The nanobody described here covers a surface of a GYD domain-containing protein where a helix lies beside a β-strand, with loops at the margin. Methionine and phenylalanine side chains make the middle of this patch hydrophobic, and charged residues line its rim.

Target sequence: MIFVTLMLPRGKGVSAVKYLKELKAPKGIKIRDIFFAFGKYDTMIIFEAPDERTAMNFVMETGFATEYIMETMIVIPAEEITGKPK

Starting nanobody sequence: ELQLVESGGGLVQAGGSLTVSCAASGFTSRYNHMGWSRQAPGKERELVAMITSDGRIKYADTVEGRFTISRDNAKNTLYLQMNSLKPEDTAMYYCVLQVLLSSERHHRADPYWGQGTQVTVSG

The predicted pose of the binder on its target:
Amino acid sequence: MIFVTLMLPRGKGVSAVKYLKELKAPKGIKIRDIFFAFGKYDTMIIFEAPDERTAMNFVMETGFATEYIMETMIVIPAEEITGKPK
Amino acid sequence: ELQLVESGGGLVQAGGSLTVSCAASGFTSRYNHMGWSRQAPGKERELVAMITSDGRIKYADTVEGRFTISRDNAKNTLYLQMNSLKPEDTAMYYCVLQVLLSSERHHRADPYWGQGTQVTVSG
Repeated sequence: MIFVTLMLPRGKGVSAVKYLKELKAPKGIKIRDIFFAFGKYDTMIIFEAPDERTAMNFVMETGFATEYIMETMIVIPAEEITGKPK
Repeated sequence: ELQLVESGGGLVQAGGSLTVSCAASGFTSRYNHMGWSRQAPGKERELVAMITSDGRIKYADTVEGRFTISRDNAKNTLYLQMNSLKPEDTAMYYCVLQVLLSSERHHRADPYWGQGTQVTVSG
């Protein structure tokens, strides 16, 4: 399953940049991409997990350490719906 | 209204022990992570210890073996037993909570923290 997590800073925890730079992905988590963004959310993580529970454990540990709001959604690659992009 | 109130901080001699506690109220989510962070003057806040909603425990390397986190069975009070205290443990200690709210299409986890309790280790 593929997930996208958006991160919004709230507290004075470890910065998202520092935390994610030193991150060792937990068992079952495969990081696809990390983007730092200019906007309401300053960070986006695209990752794979076997189920929602495993994904949420990773997200919750990240949000706990950084004191960020974490908004997570399940995503489907567009090519699985529409076919290969041209 | 969600409230986190830390207590039990104070002045202690190096090598001594201290227990801090956190009273939590005002949340109904079953899925939460709870623990402690600390911040010394002029330093970044750092994770000290965490208990996940399913009972897994993690410690920072700097405190492992010396500190013990525990949670009351009623899930309303969190404790940090600190042993073999060092001057480097001097900091404001914060109770931290990450609460998961799930919907059909969105999972939002929000952080909360208290005002902190000061631990000062002399000697």

All structures are computed, and the effect of each replacement is inferred from how a prediction model rates the interface, not from measurement. Numbering runs sequentially along each chain and follows no antibody scheme. Each mutant is made from the best design so far and compared with it.

The first mutant carries R108F in CDR3, where Arg108 rests against the target's strand at Ile69 and forms a salt bridge with Glu71. It ranks worse than the starting design. The model cannot place it reliably, plausibly because a phenyl ring offers the glutamate no complementary charge.

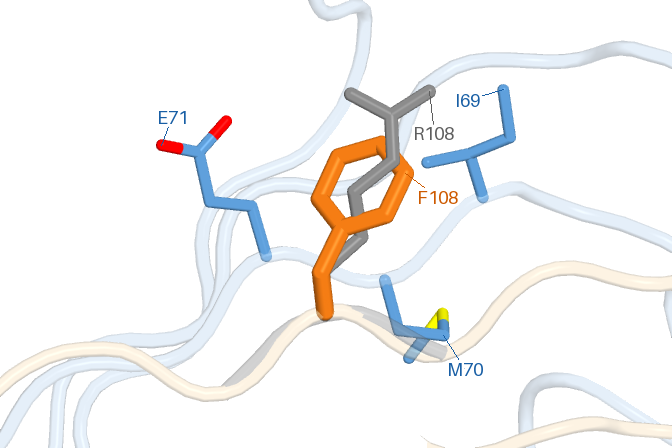
R108F beside target Ile69, Met70 and Glu71, with the old side chain in gray, the new one in orange and target residues in blue. Dashes in these pictures mark polar contacts in a single prediction; the discussion ignores those that don't recur across predictions.

L100I alters a CDR3 leucine that lies on Met56 and Met60 of the target helix. The result is a poorer predicted binder, with no well-defined position on the target. The two side chains are equal in size, so the likely difficulty is isoleucine's branch next to the backbone.

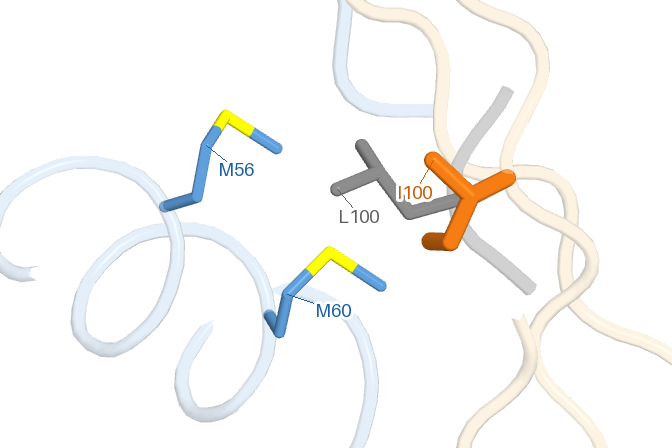
L100I with target Met56 and Met60.

G35L adds a hydrophobic side chain in CDR1, where Gly35 only grazes target Phe64. This mutant ranks far worse and yields no dependable complex. Leucine may intrude on the space that the target's ring occupies.

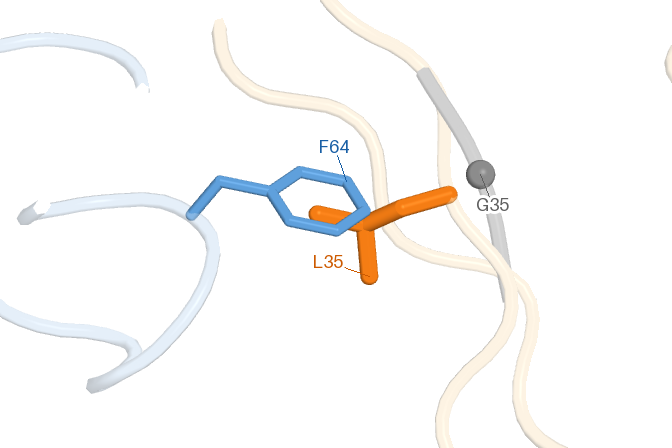
G35L, laid onto the earlier design's pose, with target Phe64.

G35S puts a small polar residue in place of the same glycine, at the edge of target Phe64. By the model, it is far less likely to bind, and its placement is again uncertain. The site apparently lacks room even for serine, or depends on glycine's backbone freedom.

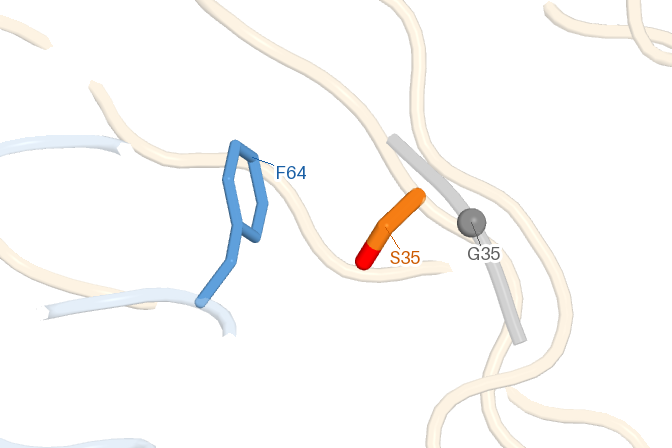
G35S next to target Phe64.

In CDR1, H33I replaces a histidine that sits against target Met60 and Glu61. The mutant ranks better, and H33I is carried forward. Ile33 keeps both contacts and also reaches target Phe64, while binder Leu47 and Val96 gain contacts with target Ala65 and Glu67, respectively. A compact aliphatic side chain probably suits this hydrophobic stretch of helix better than a polar imidazole.

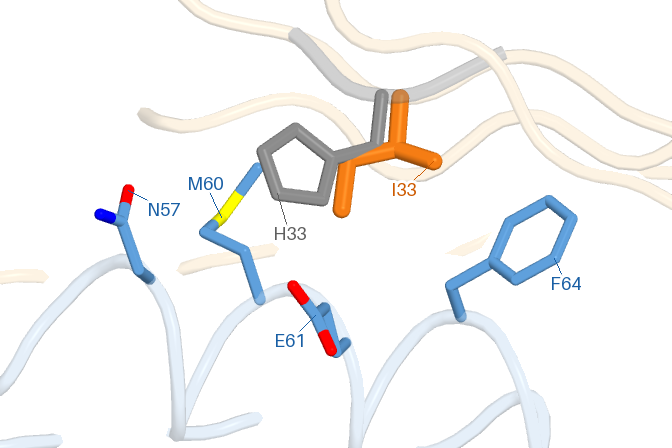
H33I among target Asn57, Met60, Glu61 and Phe64.

S103R introduces a positive charge at a CDR3 serine with no consistent target contact. The ranking is essentially unchanged, and Ser103 stays. The arginine finds no stable partner either, which presumably explains the indifference.

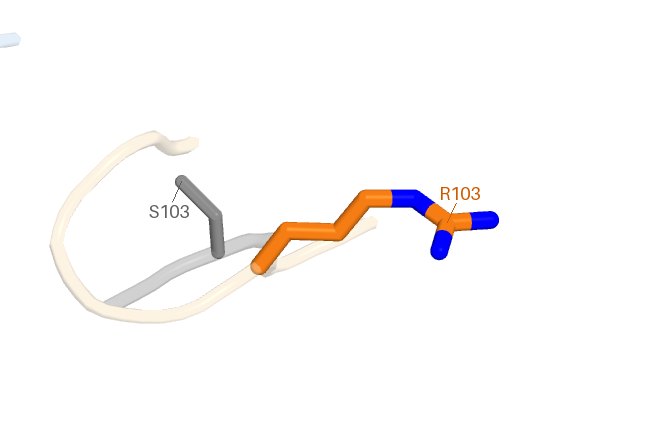
S103R, with no target residue near enough to be drawn.

V96W enlarges a CDR3 valine that touches target Phe64 and Glu67. This is a far poorer predicted binder, for which no reliable arrangement emerges. An indole is probably too bulky for the space that valine fills.

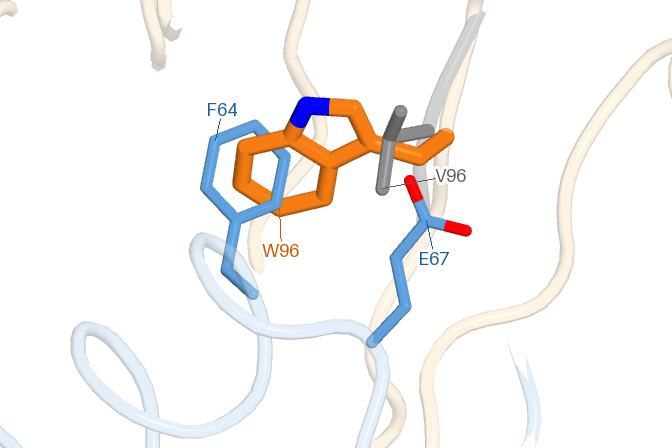
V96W, superimposed on the earlier design's pose, with target Phe64 and Glu67.

A109V falls where CDR3 pairs with the target's strand: Ala109 lies against target Met70, and their backbones share a hydrogen bond. The mutant ranks far worse. Its contacts cannot be assigned with confidence, but a branched side chain may be hard to accommodate where the two main chains run so close.

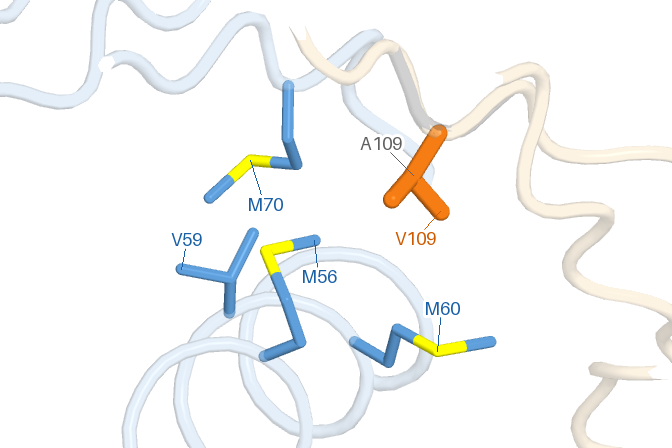
A109V with target Met56, Val59, Met60 and Met70.

A double mutant combines G35W, at the glycine bordering target Phe64, with A109L, at the alanine paired with target Met70. The model finds it far less likely to bind and settles on no trustworthy complex. Crowding at either site would fit the earlier single mutants, although the two effects cannot be separated here.

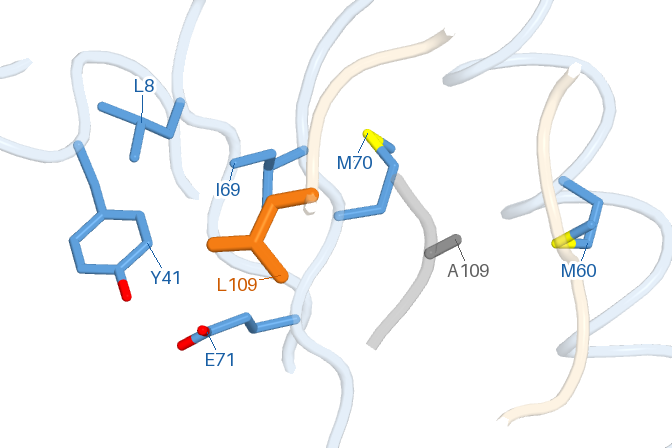
A109L, laid onto the earlier design's pose, with target Leu8, Tyr41, Met60, Ile69, Met70 and Glu71.

E104G removes the side chain of a CDR3 glutamate that only brushes target Glu52. It gives a better predicted binder, so the best design so far now carries H33I and E104G. Gly104 makes no lasting contact with the target, and the contacts alone do not explain the gain. Relief of repulsion between the two glutamates is one possibility, and an easier turn in the loop is another.

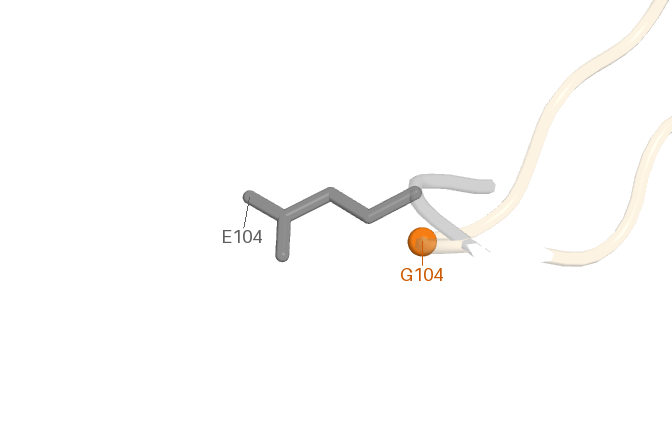
E104G, with no target residue within drawing range.

I33W places a large aromatic residue where Ile33 meets target Met60, Glu61 and Phe64. This mutant ranks worse. Trp33 keeps those partners and adds target Asn57, but binder Leu47 loses target Ala65, binder Arg56 loses a salt bridge with target Glu61, and binder Arg45 moves from target Gly13 to Lys12. The indole seems to fit only by shifting the surrounding interface.

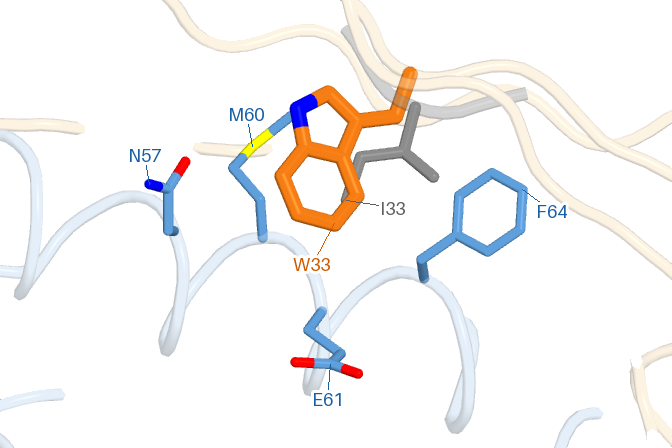
I33W among target Asn57, Met60, Glu61 and Phe64.

M34T changes the adjacent CDR1 methionine, which has only marginal contact with target Phe64. By the model, the mutant is less likely to bind. Thr34 is just as peripheral, and an added contact between binder Arg45 and target Lys12 offers no explanation. This position usually points into the nanobody core, so threonine may support CDR1 less well.

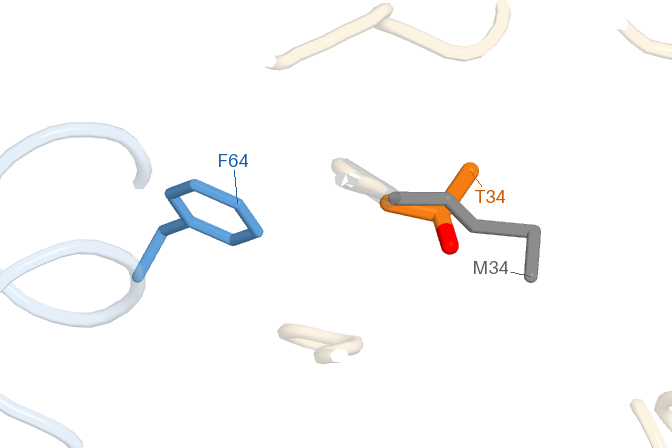
M34T near target Phe64.

N32S shortens a CDR1 asparagine at the fringe of target Met60. It ranks about level with the best design so far and is not retained. Ser32 makes the same glancing contact, suggesting that neither side chain contributes much to the interface.

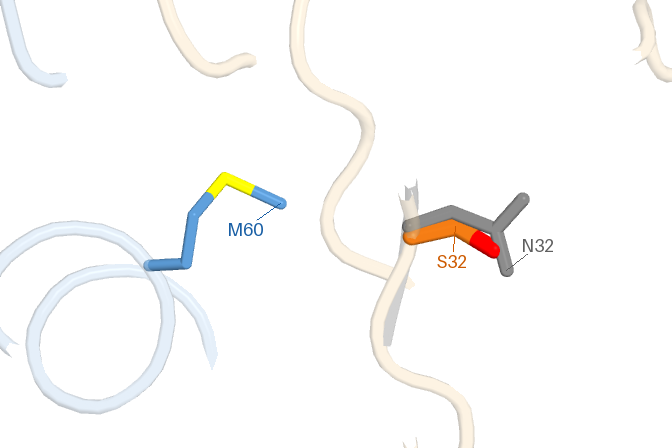
N32S near target Met60.

I33Y and R108K come together in the next mutant. Ile33 lies on target Met60, Glu61 and Phe64, while Arg108 touches target Ile69, pairs with Glu71 and sits near the like charge of target Arg10. The combination is a poorer predicted binder. Tyr33 keeps the helix contacts and adds a hydrogen bond to target Asn57, whereas Lys108 keeps Ile69 but forms no salt bridge. Binder Arg56 and Val96 also lose target Glu61 and Glu67, respectively. Aromatic bulk at 33, the shorter reach of lysine at 108, or both could be responsible.

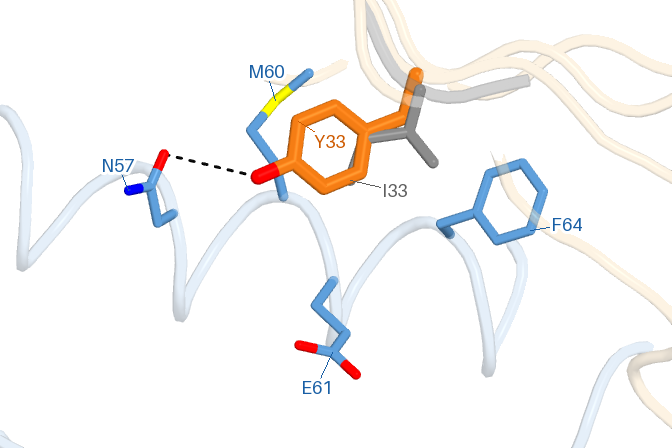
I33Y with target Asn57, Met60, Glu61 and Phe64.

Another mutant pairs A109V with D110S, changing the alanine hydrogen-bonded to the backbone of target Met70 and an aspartate that skims target Ile69. It ranks far worse. Val109 preserves the backbone bond and touches target Met60 and Met70, and Ser110 remains marginal. Among other shifts, binder His106 gains a hydrogen bond to target Glu71, while binder Leu47 and Val96 lose target Ala65 and Glu67. Since A109V alone also ranks far worse, valine is the likelier cause, perhaps by wedging against the helix and altering how the nanobody sits.

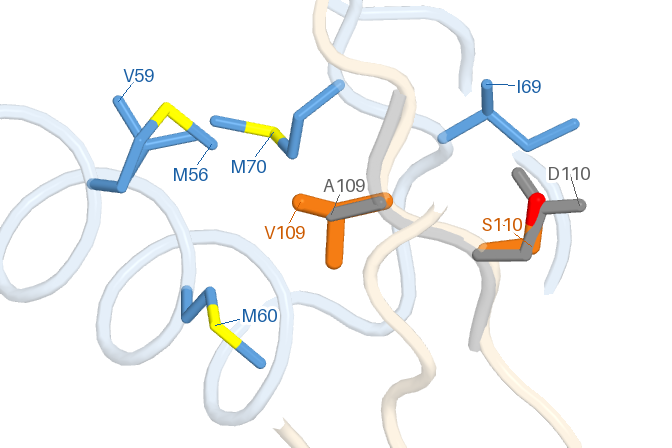
A109V and D110S with target Met56, Val59, Met60, Ile69 and Met70.

R56K and L100D together replace the CDR2 arginine that forms a salt bridge with target Glu61 and the CDR3 leucine resting on target Met60. The model rates this mutant more likely to bind, and both replacements are kept. Lys56 has no persistent contact, but Asp100 stays against Met60 and forms a salt bridge with target Arg53. Elsewhere, binder Arg45 gains a hydrogen bond to the backbone of target Lys12, binder His107 packs against target Thr72, and binder Arg105 leaves target Ile74. The new charge pair is a plausible source of the gain, and aspartate, like leucine, has no branch next to the backbone. Neither replacement is tested alone, however, so the credit cannot be assigned.

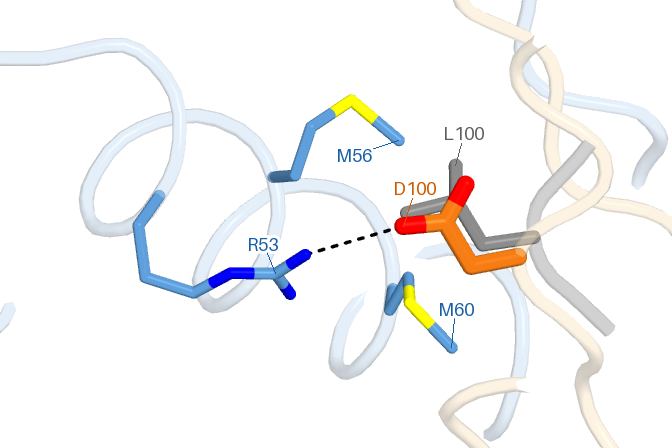
L100D with target Arg53, Met56 and Met60.

The best design overall carries H33I, R56K, L100D and E104G. It ranks far better than the starting nanobody, and its interface is predicted with confidence.

Final nanobody sequence: ELQLVESGGGLVQAGGSLTVSCAASGFTSRYNIMGWSRQAPGKERELVAMITSDGKIKYADTVEGRFTISRDNAKNTLYLQMNSLKPEDTAMYYCVLQVDLSSGRHHRADPYWGQGTQVTVSG

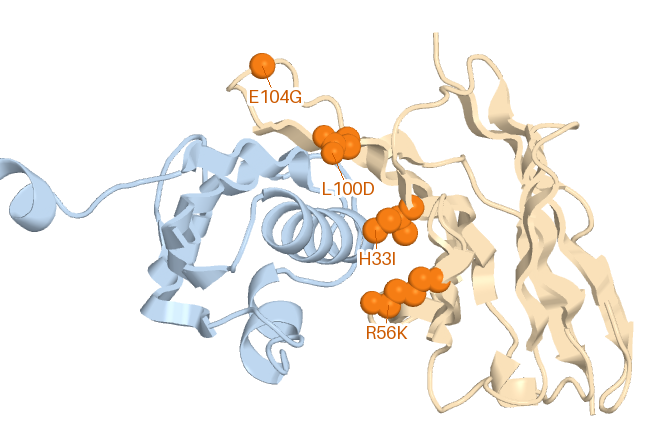
The whole final complex, with the target in pale blue, the binder in pale orange and side chains that differ from the start as orange spheres.

Against this target, the predictions favor a binder that covers Met60 and Phe64 of the helix with side chains of moderate size. On the binder, isoleucine is preferred to histidine or tryptophan at 33, valine to tryptophan at 96, and glycine to every alternative tried at 35. Binder Tyr31, Leu47, Met50 and Gln98 complete this patch, though none is varied. Along the target's strand, the favored design makes backbone hydrogen bonds from binder His107 and a small Ala109 to target Thr72 and Met70, while binder Pro111 and Trp113 cover the adjoining loops.

At the rim, the predictions favor complementary charges: binder Arg108 opposite target Glu71 and, on the evidence of a double mutant, binder Asp100 opposite target Arg53. The unvaried binder residues Glu44, Arg45 and Lys58 likewise pair with target Lys18, Glu67 and Glu61, respectively. Glycine is preferred to glutamate at binder position 104, and positions 32 and 103 tolerate the replacements tried. The binder changes to avoid, by the model, are a side chain at 35, added bulk at 96 or 109, a large aromatic ring at 33, loss of arginine at 108, and the β-branched residues threonine at 34 and isoleucine at 100.